The binder covered a patch of the chemotaxis protein CheW from Carnobacterium where strands carrying aliphatic and aromatic side chains met several more polar loops and one helical arginine. The effects described here, structures and outcomes alike, were predictions from a structural model and were not verified by measurement.

Target sequence: MEKFIVFTSNHQNFAIPITDVEKIIIMEQPTKIPDTSSYLLGAIPYDENLLPIIDLSERLFKQATAITATTKVIVAEWKTFKIGLVVDDVLSVSNFEEVQAEEA

Starting nanobody (VHH), numbered sequentially like the target rather than by an antibody scheme: QVQLVESGGGLVQAGGSLRLSCAASGITVRLLIMAWYRQDPGKQRALVARIWWGGVTRYDDSVKGRFTISRDNAKNTVHLQMNSLKPEDTAVYYCNAADVERFEEYWGQGTQVTVSS

Computed backbone of the complex, before any changes:
């Protein structure tokens, strides 16, 4: 049975397998990278690496996420390194089958 | 079409040096996270060194102080200077590029490094 983290982005529900998520952190102000797209907010120090921070709502819907003191970042595994996904909120941990039934 | 082409591998005596090069085409290395990986027979590829935007670098503990990763934006290349080579550094070395903006990753074909005792 596979578990998912359910989160919102632009007021829509999304799910990501928990095995693809390292952890969830509070948004930190990233250092901008010149000449990149608006949805790449920049990078933050993370362990001995840099973590690229992606505004998922801006990437998918061209709607910037409203950043607050409680905004969360999902640290996800991507290919050979990690990325941080800015989301509106993290709702729950759910089984994949439950998520599919609610969408039906 | 993005391509990464490694060069500079070969056979070297222990204590010697090699300089690996990775030439990129179809993409600008300045905007990429670049890395060198190694692969031993029967094992998964393992990170050796990585370089991010702004020149931030990370090294595997086994190579710290001996290897240096660098980026030449003008020549669109990434290098791995390998000094004080040991027989255990023998492996196939791969250039890796991550384009975070496009959600793409690229690999070179690999170059063999063999360090004889």
């Amino acid at each position: 049975m596979e578990k998912f983290i359910v989160f919102t982005s632009n007021h829509q529900n999304f799910a990501i397998p928990i095995t693809d998520v390292e952890k969830i952190i509070i948004m930190e102000q990233p250092t901008k990278i010149p000449d990149t797209s608006s949805y790449l907010l920049g990078a933050i120090p993370y362990d001995e690496n840099l973590l690229p921070i992606i505004d998922l709502s801006e990437r998918l819907f061209k709607q910037a996420t409203a950043i607050t003191a409680t905004t969360k970042v999902i640290v996800a595994e991507w290919k050979t390194f990690k990325i941080g996904l800015v989301v509106d909120d993290v709702l729950s941990v759910s089984n994949f089958e439950e998520v599919q039934a609610e969408e039906a | 079409q993005v391509q990464l082409v490694e060069s500079g591998g070969g056979l070297v005596q222990a204590g010697g040096s090699l300089r690996l090069s990775c030439a990129a085409s179809g993409i600008t290395v300045r905007l990429l996270i670049m890395a060198w990986y190694r692969q031993d027979p029967g094992k998964q590829r393992a990170l050796v060194a990585r370089i991010w935007w702004g020149g931030v670098t990370r090294y595997d503990d086994s190579v710290k102080g001996r290897f240096t990763i660098s980026r030449d934006n003008a020549k669109n290349t990434v290098h791995l200077q390998m000094n004080s080579l040991k027989p255990e550094d023998t492996a196939v070395y791969y250039c890796n590029a991550a384009d975070v903006e496009r959600f793409e990753e690229y690999w070179g074909q690999g170059t063999q490094v063999t360090v004889s005792s």

Each trial was made on the running best and compared with it, beginning with the starting design. Replacements were always in the binder.

Trial 1, Val100Glu: predicted binding deteriorated sharply. In CDR3, the valine had rested against the target's Pro52 and Phe81, whereas the variant could not be placed reliably on the target. Burying a carboxylate among these nonpolar rings was probably too costly.

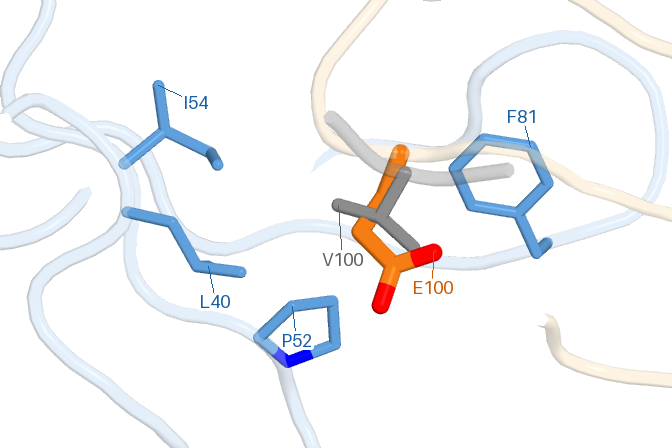
Val100Glu near the target's Leu40, Pro52, Ile54 and Phe81, with the old side chain gray, the new one orange and target residues blue. The close-ups each come from a single predicted structure, whose polar contacts are dashed; a bond that most other predictions lack is treated as absent in the text.

In trial 2, predicted affinity following Val100Phe decreased. The ring kept the valine's partners, reached the target's Trp78 and Ile83, and came with a backbone hydrogen bond to Tyr39. However, the binder's Trp52 lost its bond to the backbone of target Leu50, suggesting that the extra bulk shifted the fit.

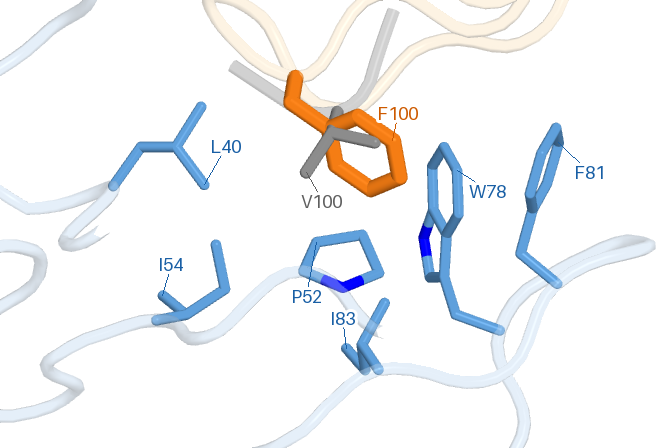
Val100Phe with the target's Pro52, Trp78, Phe81 and Ile83.

For trial 3, Trp52Met, the prediction was essentially no change in affinity. Methionine in this CDR2 position still lay against the target's Asn49 and Leu50, though without the tryptophan's hydrogen bond, and binder Leu31 picked up target Thr36. A flexible nonpolar chain seemed an adequate substitute.

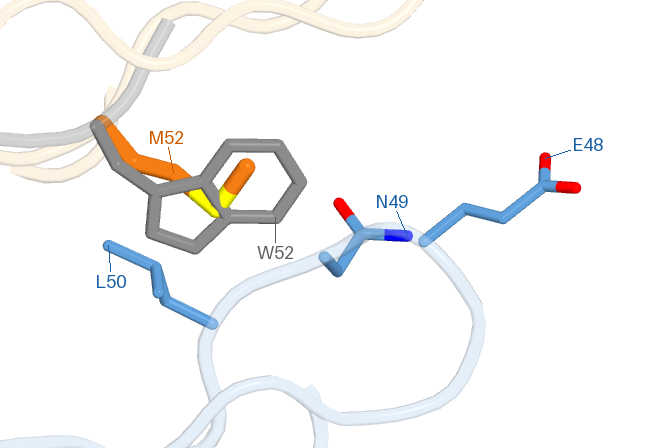
Trp52Met beside the target's Glu48, Asn49 and Leu50.

Trial 4, Glu101Val: modelled binding weakened. This CDR3 glutamate had hydrogen-bonded to the target's Ser37, including its backbone, and through its own backbone to Tyr39. Valine instead leaned on target Tyr39 and Leu40, with a backbone bond to Arg59, while the binder's Trp52 and Glu105 lost hydrogen bonds. New contacts elsewhere apparently could not make up for the missing polar anchor.

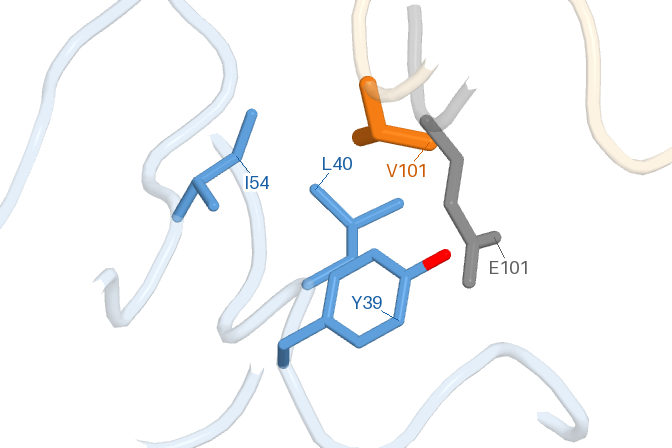
Glu101Val near the target's Tyr39, Leu40 and Ile54, with the old binder laid onto the new pose.

In trial 5, expected affinity after Glu105Lys fell steeply. The CDR3 glutamate had sat against the target's Lys79 and hydrogen-bonded to Thr80; with lysine, no dependable binding mode emerged. Repulsion from target Lys79 was a plausible cause.

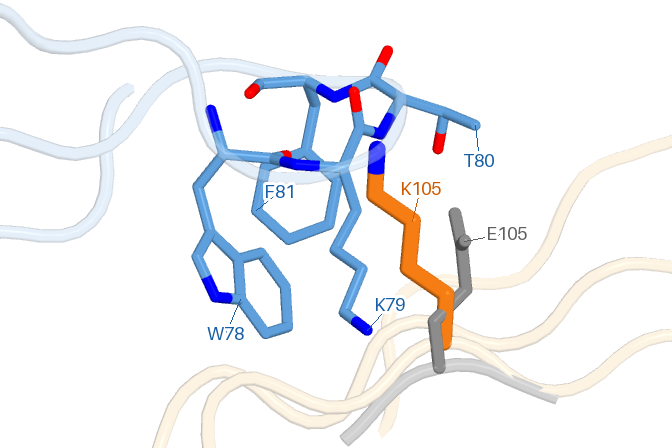
Glu105Lys near the target's Trp78, Lys79, Thr80 and Phe81, with the variant laid onto the earlier design's pose.

Trial 6, Phe103Ile, had a predicted outcome of about the same affinity. Isoleucine retained this CDR3 position's contacts with the target's Arg59 and Trp78 but no longer reached Ile83. Nonpolar bulk seemed sufficient without an aromatic ring.

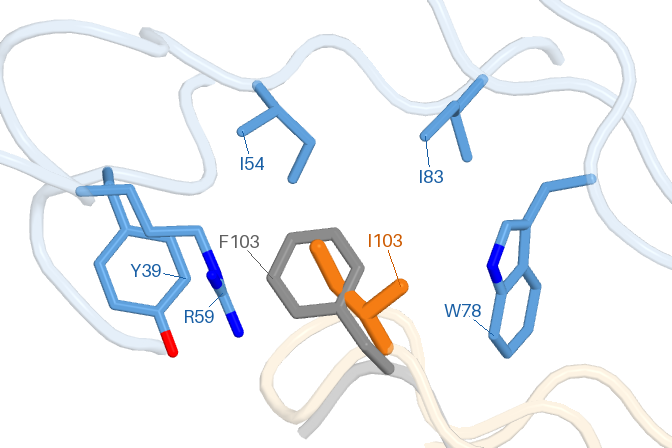
Phe103Ile among the target's Tyr39, Ile54, Arg59, Trp78 and Ile83.

Trial 7, Glu104Asp: computed binding held steady. Both acids only grazed the target's Trp78, so shortening this CDR3 side chain presumably disturbed little.

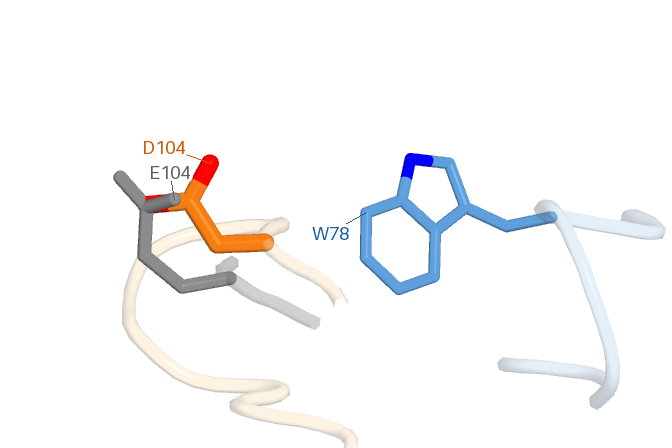
Glu104Asp next to the target's Trp78.

In trial 8, predicted affinity following Glu101Lys dropped heavily. The glutamate's hydrogen bonds with the target's Ser37 loop gave way to an uncertain pose. Lysine cannot accept hydrogen bonds through its side chain, and like valine it probably failed to supply what this loop needed.

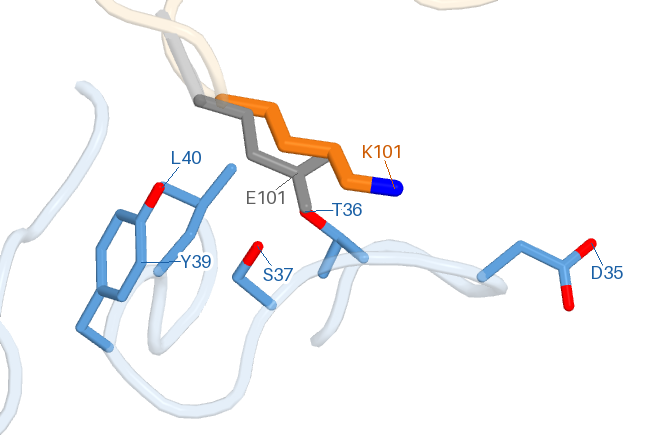
Glu101Lys beside the target's Asp35, Thr36, Ser37, Tyr39 and Leu40.

For trial 9, Ile33Phe, the prediction was a large loss of affinity. The binder's Ile33, in CDR1, had only brushed target Pro52. Phenylalanine pressed on both Pro52 and Phe81 of the target, but binder Trp53 lost its own contact with that proline. The ring may have crowded a space its neighbours already filled.

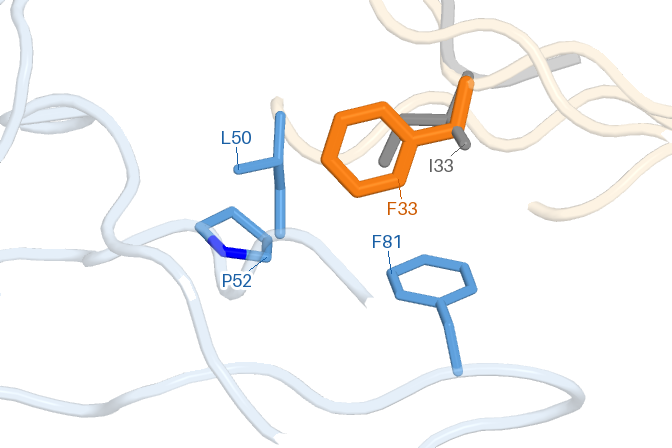
The binder's Ile33Phe facing the target's Leu50, Pro52 and Phe81.

Trial 10, Ala98Gly: predicted binding improved, and this became the running best. The CDR3 alanine had packed against the target's Phe81, which glycine scarcely touched. Binder Glu105 gained contact with that ring as Val100 lost it. Removing the methyl group may have let the loop settle more comfortably, though the contacts alone did not explain the gain.

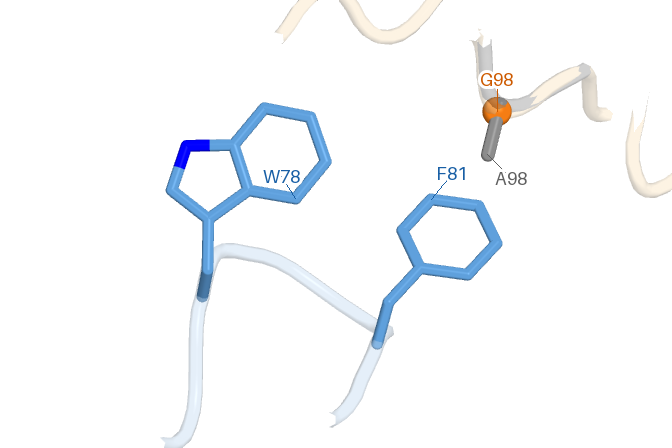
Ala98Gly near the target's Trp78 and Phe81.

In trial 11, modelled affinity after Arg102Glu was maintained. The CDR3 arginine had made no lasting target contact, and glutamate only skimmed the target's Tyr39 and Arg59. Binder residue 101 gained a backbone bond to that arginine, but position 102 itself seemed too peripheral for its charge to matter.

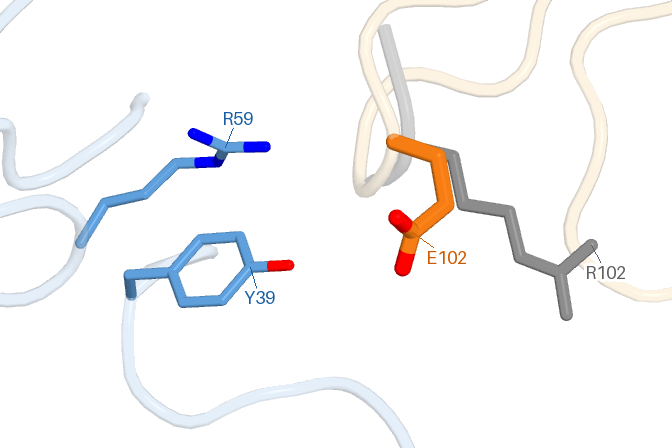
Arg102Glu near the target's Tyr39 and Arg59.

Trial 12, Val56Lys + Glu101Gln, brought a predicted gain of affinity, and both replacements were carried forward. In CDR2, lysine kept the valine's contact with target Leu50 and added Asn49. Glutamine preserved the glutamate's hydrogen bonds to the target's Ser37 and Tyr39 and its packing on Thr36 and Leu40, so those bonds did not require a negative charge. Neither replacement was tried alone, so the gain could not be assigned to either.

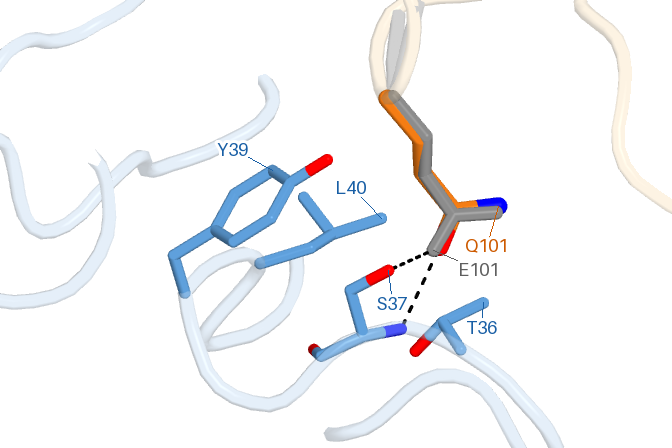
Glu101Gln with the target's Thr36, Ser37, Tyr39 and Leu40.

Trial 13, Trp52Phe: expected binding deteriorated. Phenylalanine stayed against the target's Asn49 and Leu50 but lacked the hydrogen bond to the Leu50 backbone, and binder Arg58 lost its salt bridge to target Glu48. Methionine had given up the same hydrogen bond without penalty in an earlier design, so the rigid ring's fit or the lost salt bridge was the likelier cause.

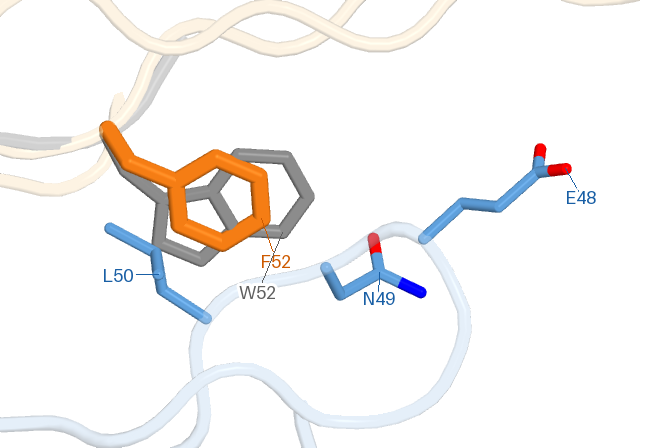
Trp52Phe beside the target's Glu48, Asn49 and Leu50.

In trial 14, computed affinity following Gly98Asp decreased greatly. Where glycine had left room, aspartate hydrogen-bonded to the target's Thr80 and pushed against Phe81. Binder Val100 and Phe103 lost contact with target Leu40 and Ile54, respectively. Together with the alanine result, this suggested that the site favored the least possible bulk, with a buried charge perhaps adding to the cost.

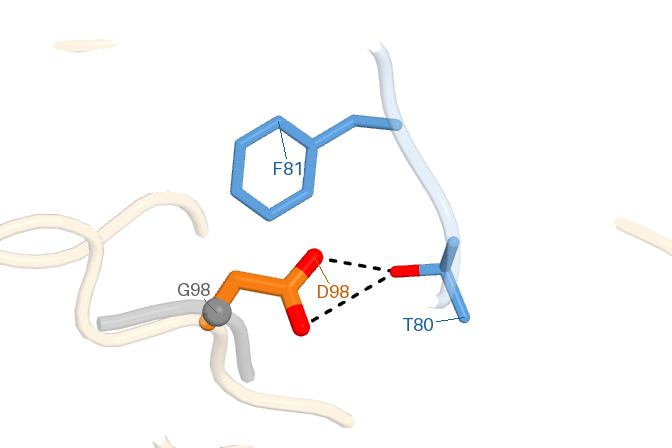
Gly98Asp next to the target's Thr80 and Phe81.

For trial 15, Val100Glu on the updated running best, the prediction was a severe loss of affinity. The valine had by then been lying against the target's Leu40 and Pro52, and glutamate again left the pose unresolved. The surroundings were still nonpolar and presumably no more hospitable to a charge.

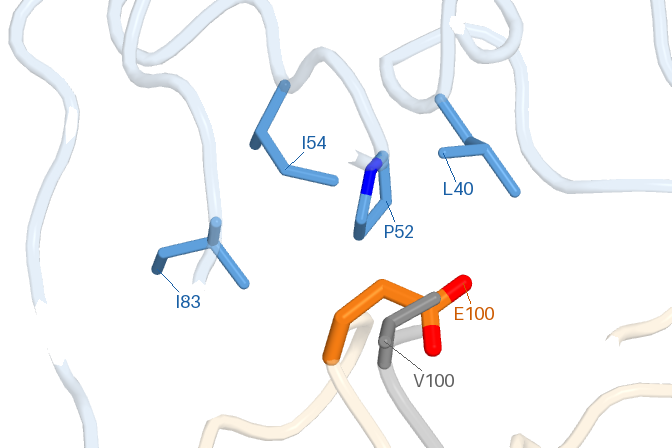
Val100Glu near the target's Leu40, Pro52, Ile54 and Ile83.

Trial 16, Asn96Asp: predicted binding stayed level. At the base of CDR3, asparagine had lightly touched the target's Thr80 and Phe81. Aspartate formed a hydrogen bond to Thr80, and binder Arg50 met target Phe81, but the cost of stripping water from the acid may have offset these gains.

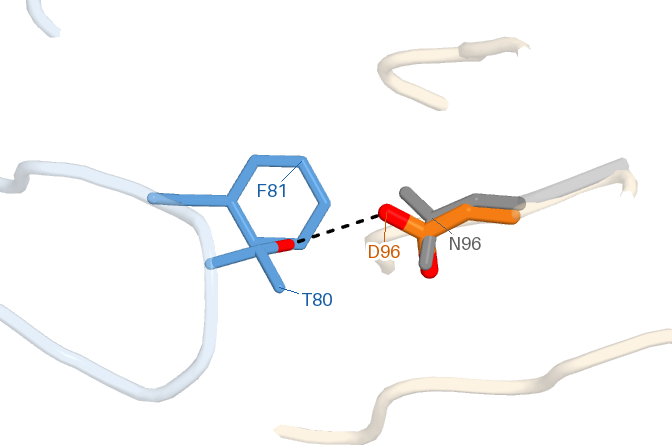
Asn96Asp beside the target's Thr80 and Phe81.

In trial 17, expected affinity after Arg50Lys was largely unchanged. Both CDR2 side chains donated a hydrogen bond to the backbone of target Thr80, so either base seemed to serve, although binder Lys56 slipped off target Asn49.

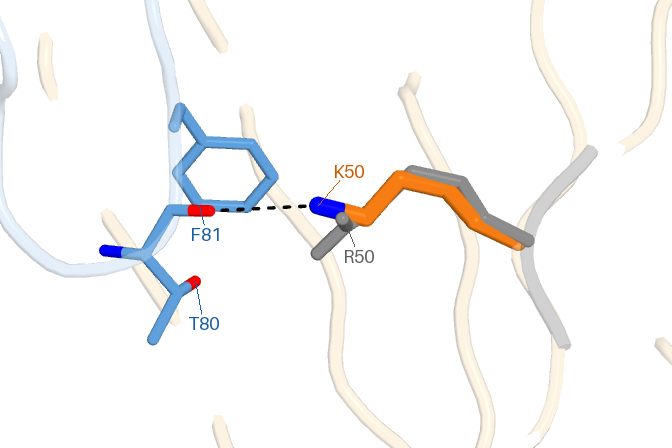
Arg50Lys near the target's Thr80 and Phe81.

Trial 18, Leu31Asp, gave a predicted loss of affinity. The CDR1 leucine had made glancing contact with the target's Pro34, Asp35 and Thr36, while aspartate made none consistently. Binder Arg30 lost its salt bridge to target Asp35, and binder Trp53 left target Ala43. The new acid may have been repelled by Asp35, loosening that edge of the interface.

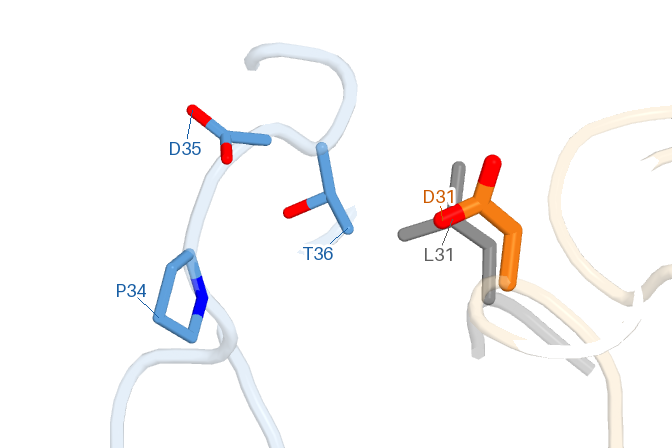
Leu31Asp facing the target's Pro34, Asp35 and Thr36.

Trial 19, Glu105Ala: modelled binding improved, making this the running best. Alanine remained against the target's Lys79 and Thr80, giving up the glutamate's contact with Phe81 and its hydrogen bond to Thr80. Binder Asn96 took over bonding to that threonine, and Val100 shifted from target Leu40 to Ile54. The acid was thus dispensable: a small neutral residue probably relieved crowding without the repulsion suspected for lysine.

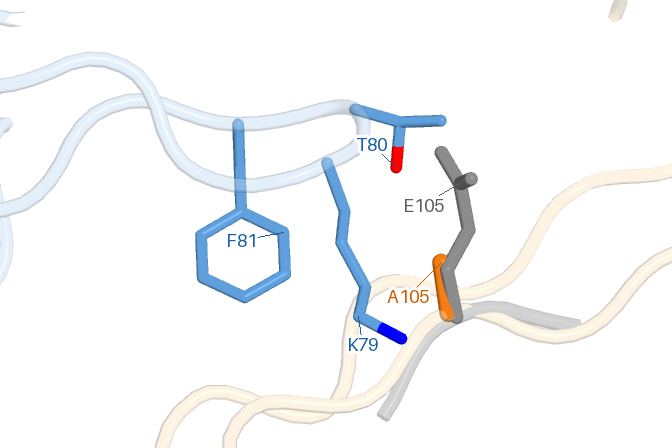
Glu105Ala beside the target's Lys79, Thr80 and Phe81.

The best design overall carried Val56Lys + Ala98Gly + Glu101Gln + Glu105Ala. It was predicted to bind far better than the starting design, with a confidently modelled interface.

Final sequence: QVQLVESGGGLVQAGGSLRLSCAASGITVRLLIMAWYRQDPGKQRALVARIWWGGKTRYDDSVKGRFTISRDNAKNTVHLQMNSLKPEDTAVYYCNAGDVQRFEAYWGQGTQVTVSS

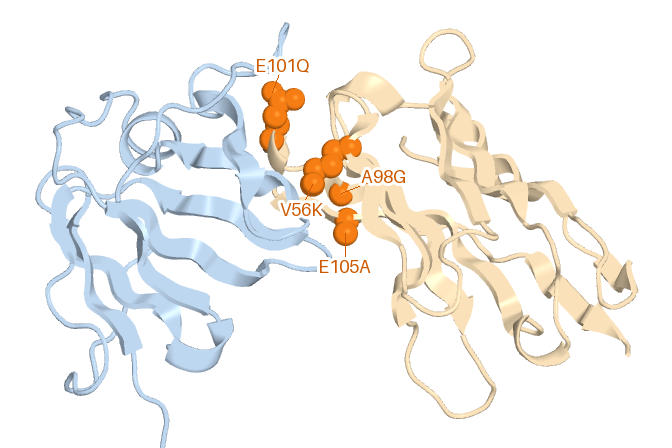
The whole final complex, with the target pale blue, the binder pale orange and the side chains that differ from the start as orange spheres.

On this target, the predictions favored nonpolar side chains of modest size over the patch formed by Pro52, Ile54, Trp78, Phe81 and Ile83. In the binder, that meant valine at 100, isoleucine at 33, phenylalanine or isoleucine at 103, and glycine at 98 to leave room. The target's Ser37 loop called for a hydrogen-bonding glutamine or glutamate at binder position 101. Around target Lys79 and Thr80, alanine at 105 did best, with Asn96 and a basic residue at 50 supplying hydrogen bonds. Target Asn49 and Leu50 suited tryptophan or methionine at 52, while the binder's Arg30 and Arg58 paired with target Asp35 and Glu48 at the edges.

The predictions argued against acids at binder positions 31, 98 and 100, lysine at 101 or 105, valine at 101, and phenylalanine at 33, 52 or 100. Added contacts often came at the expense of neighbouring ones, so a side chain that fitted its space was generally favored over one that simply touched more of the target.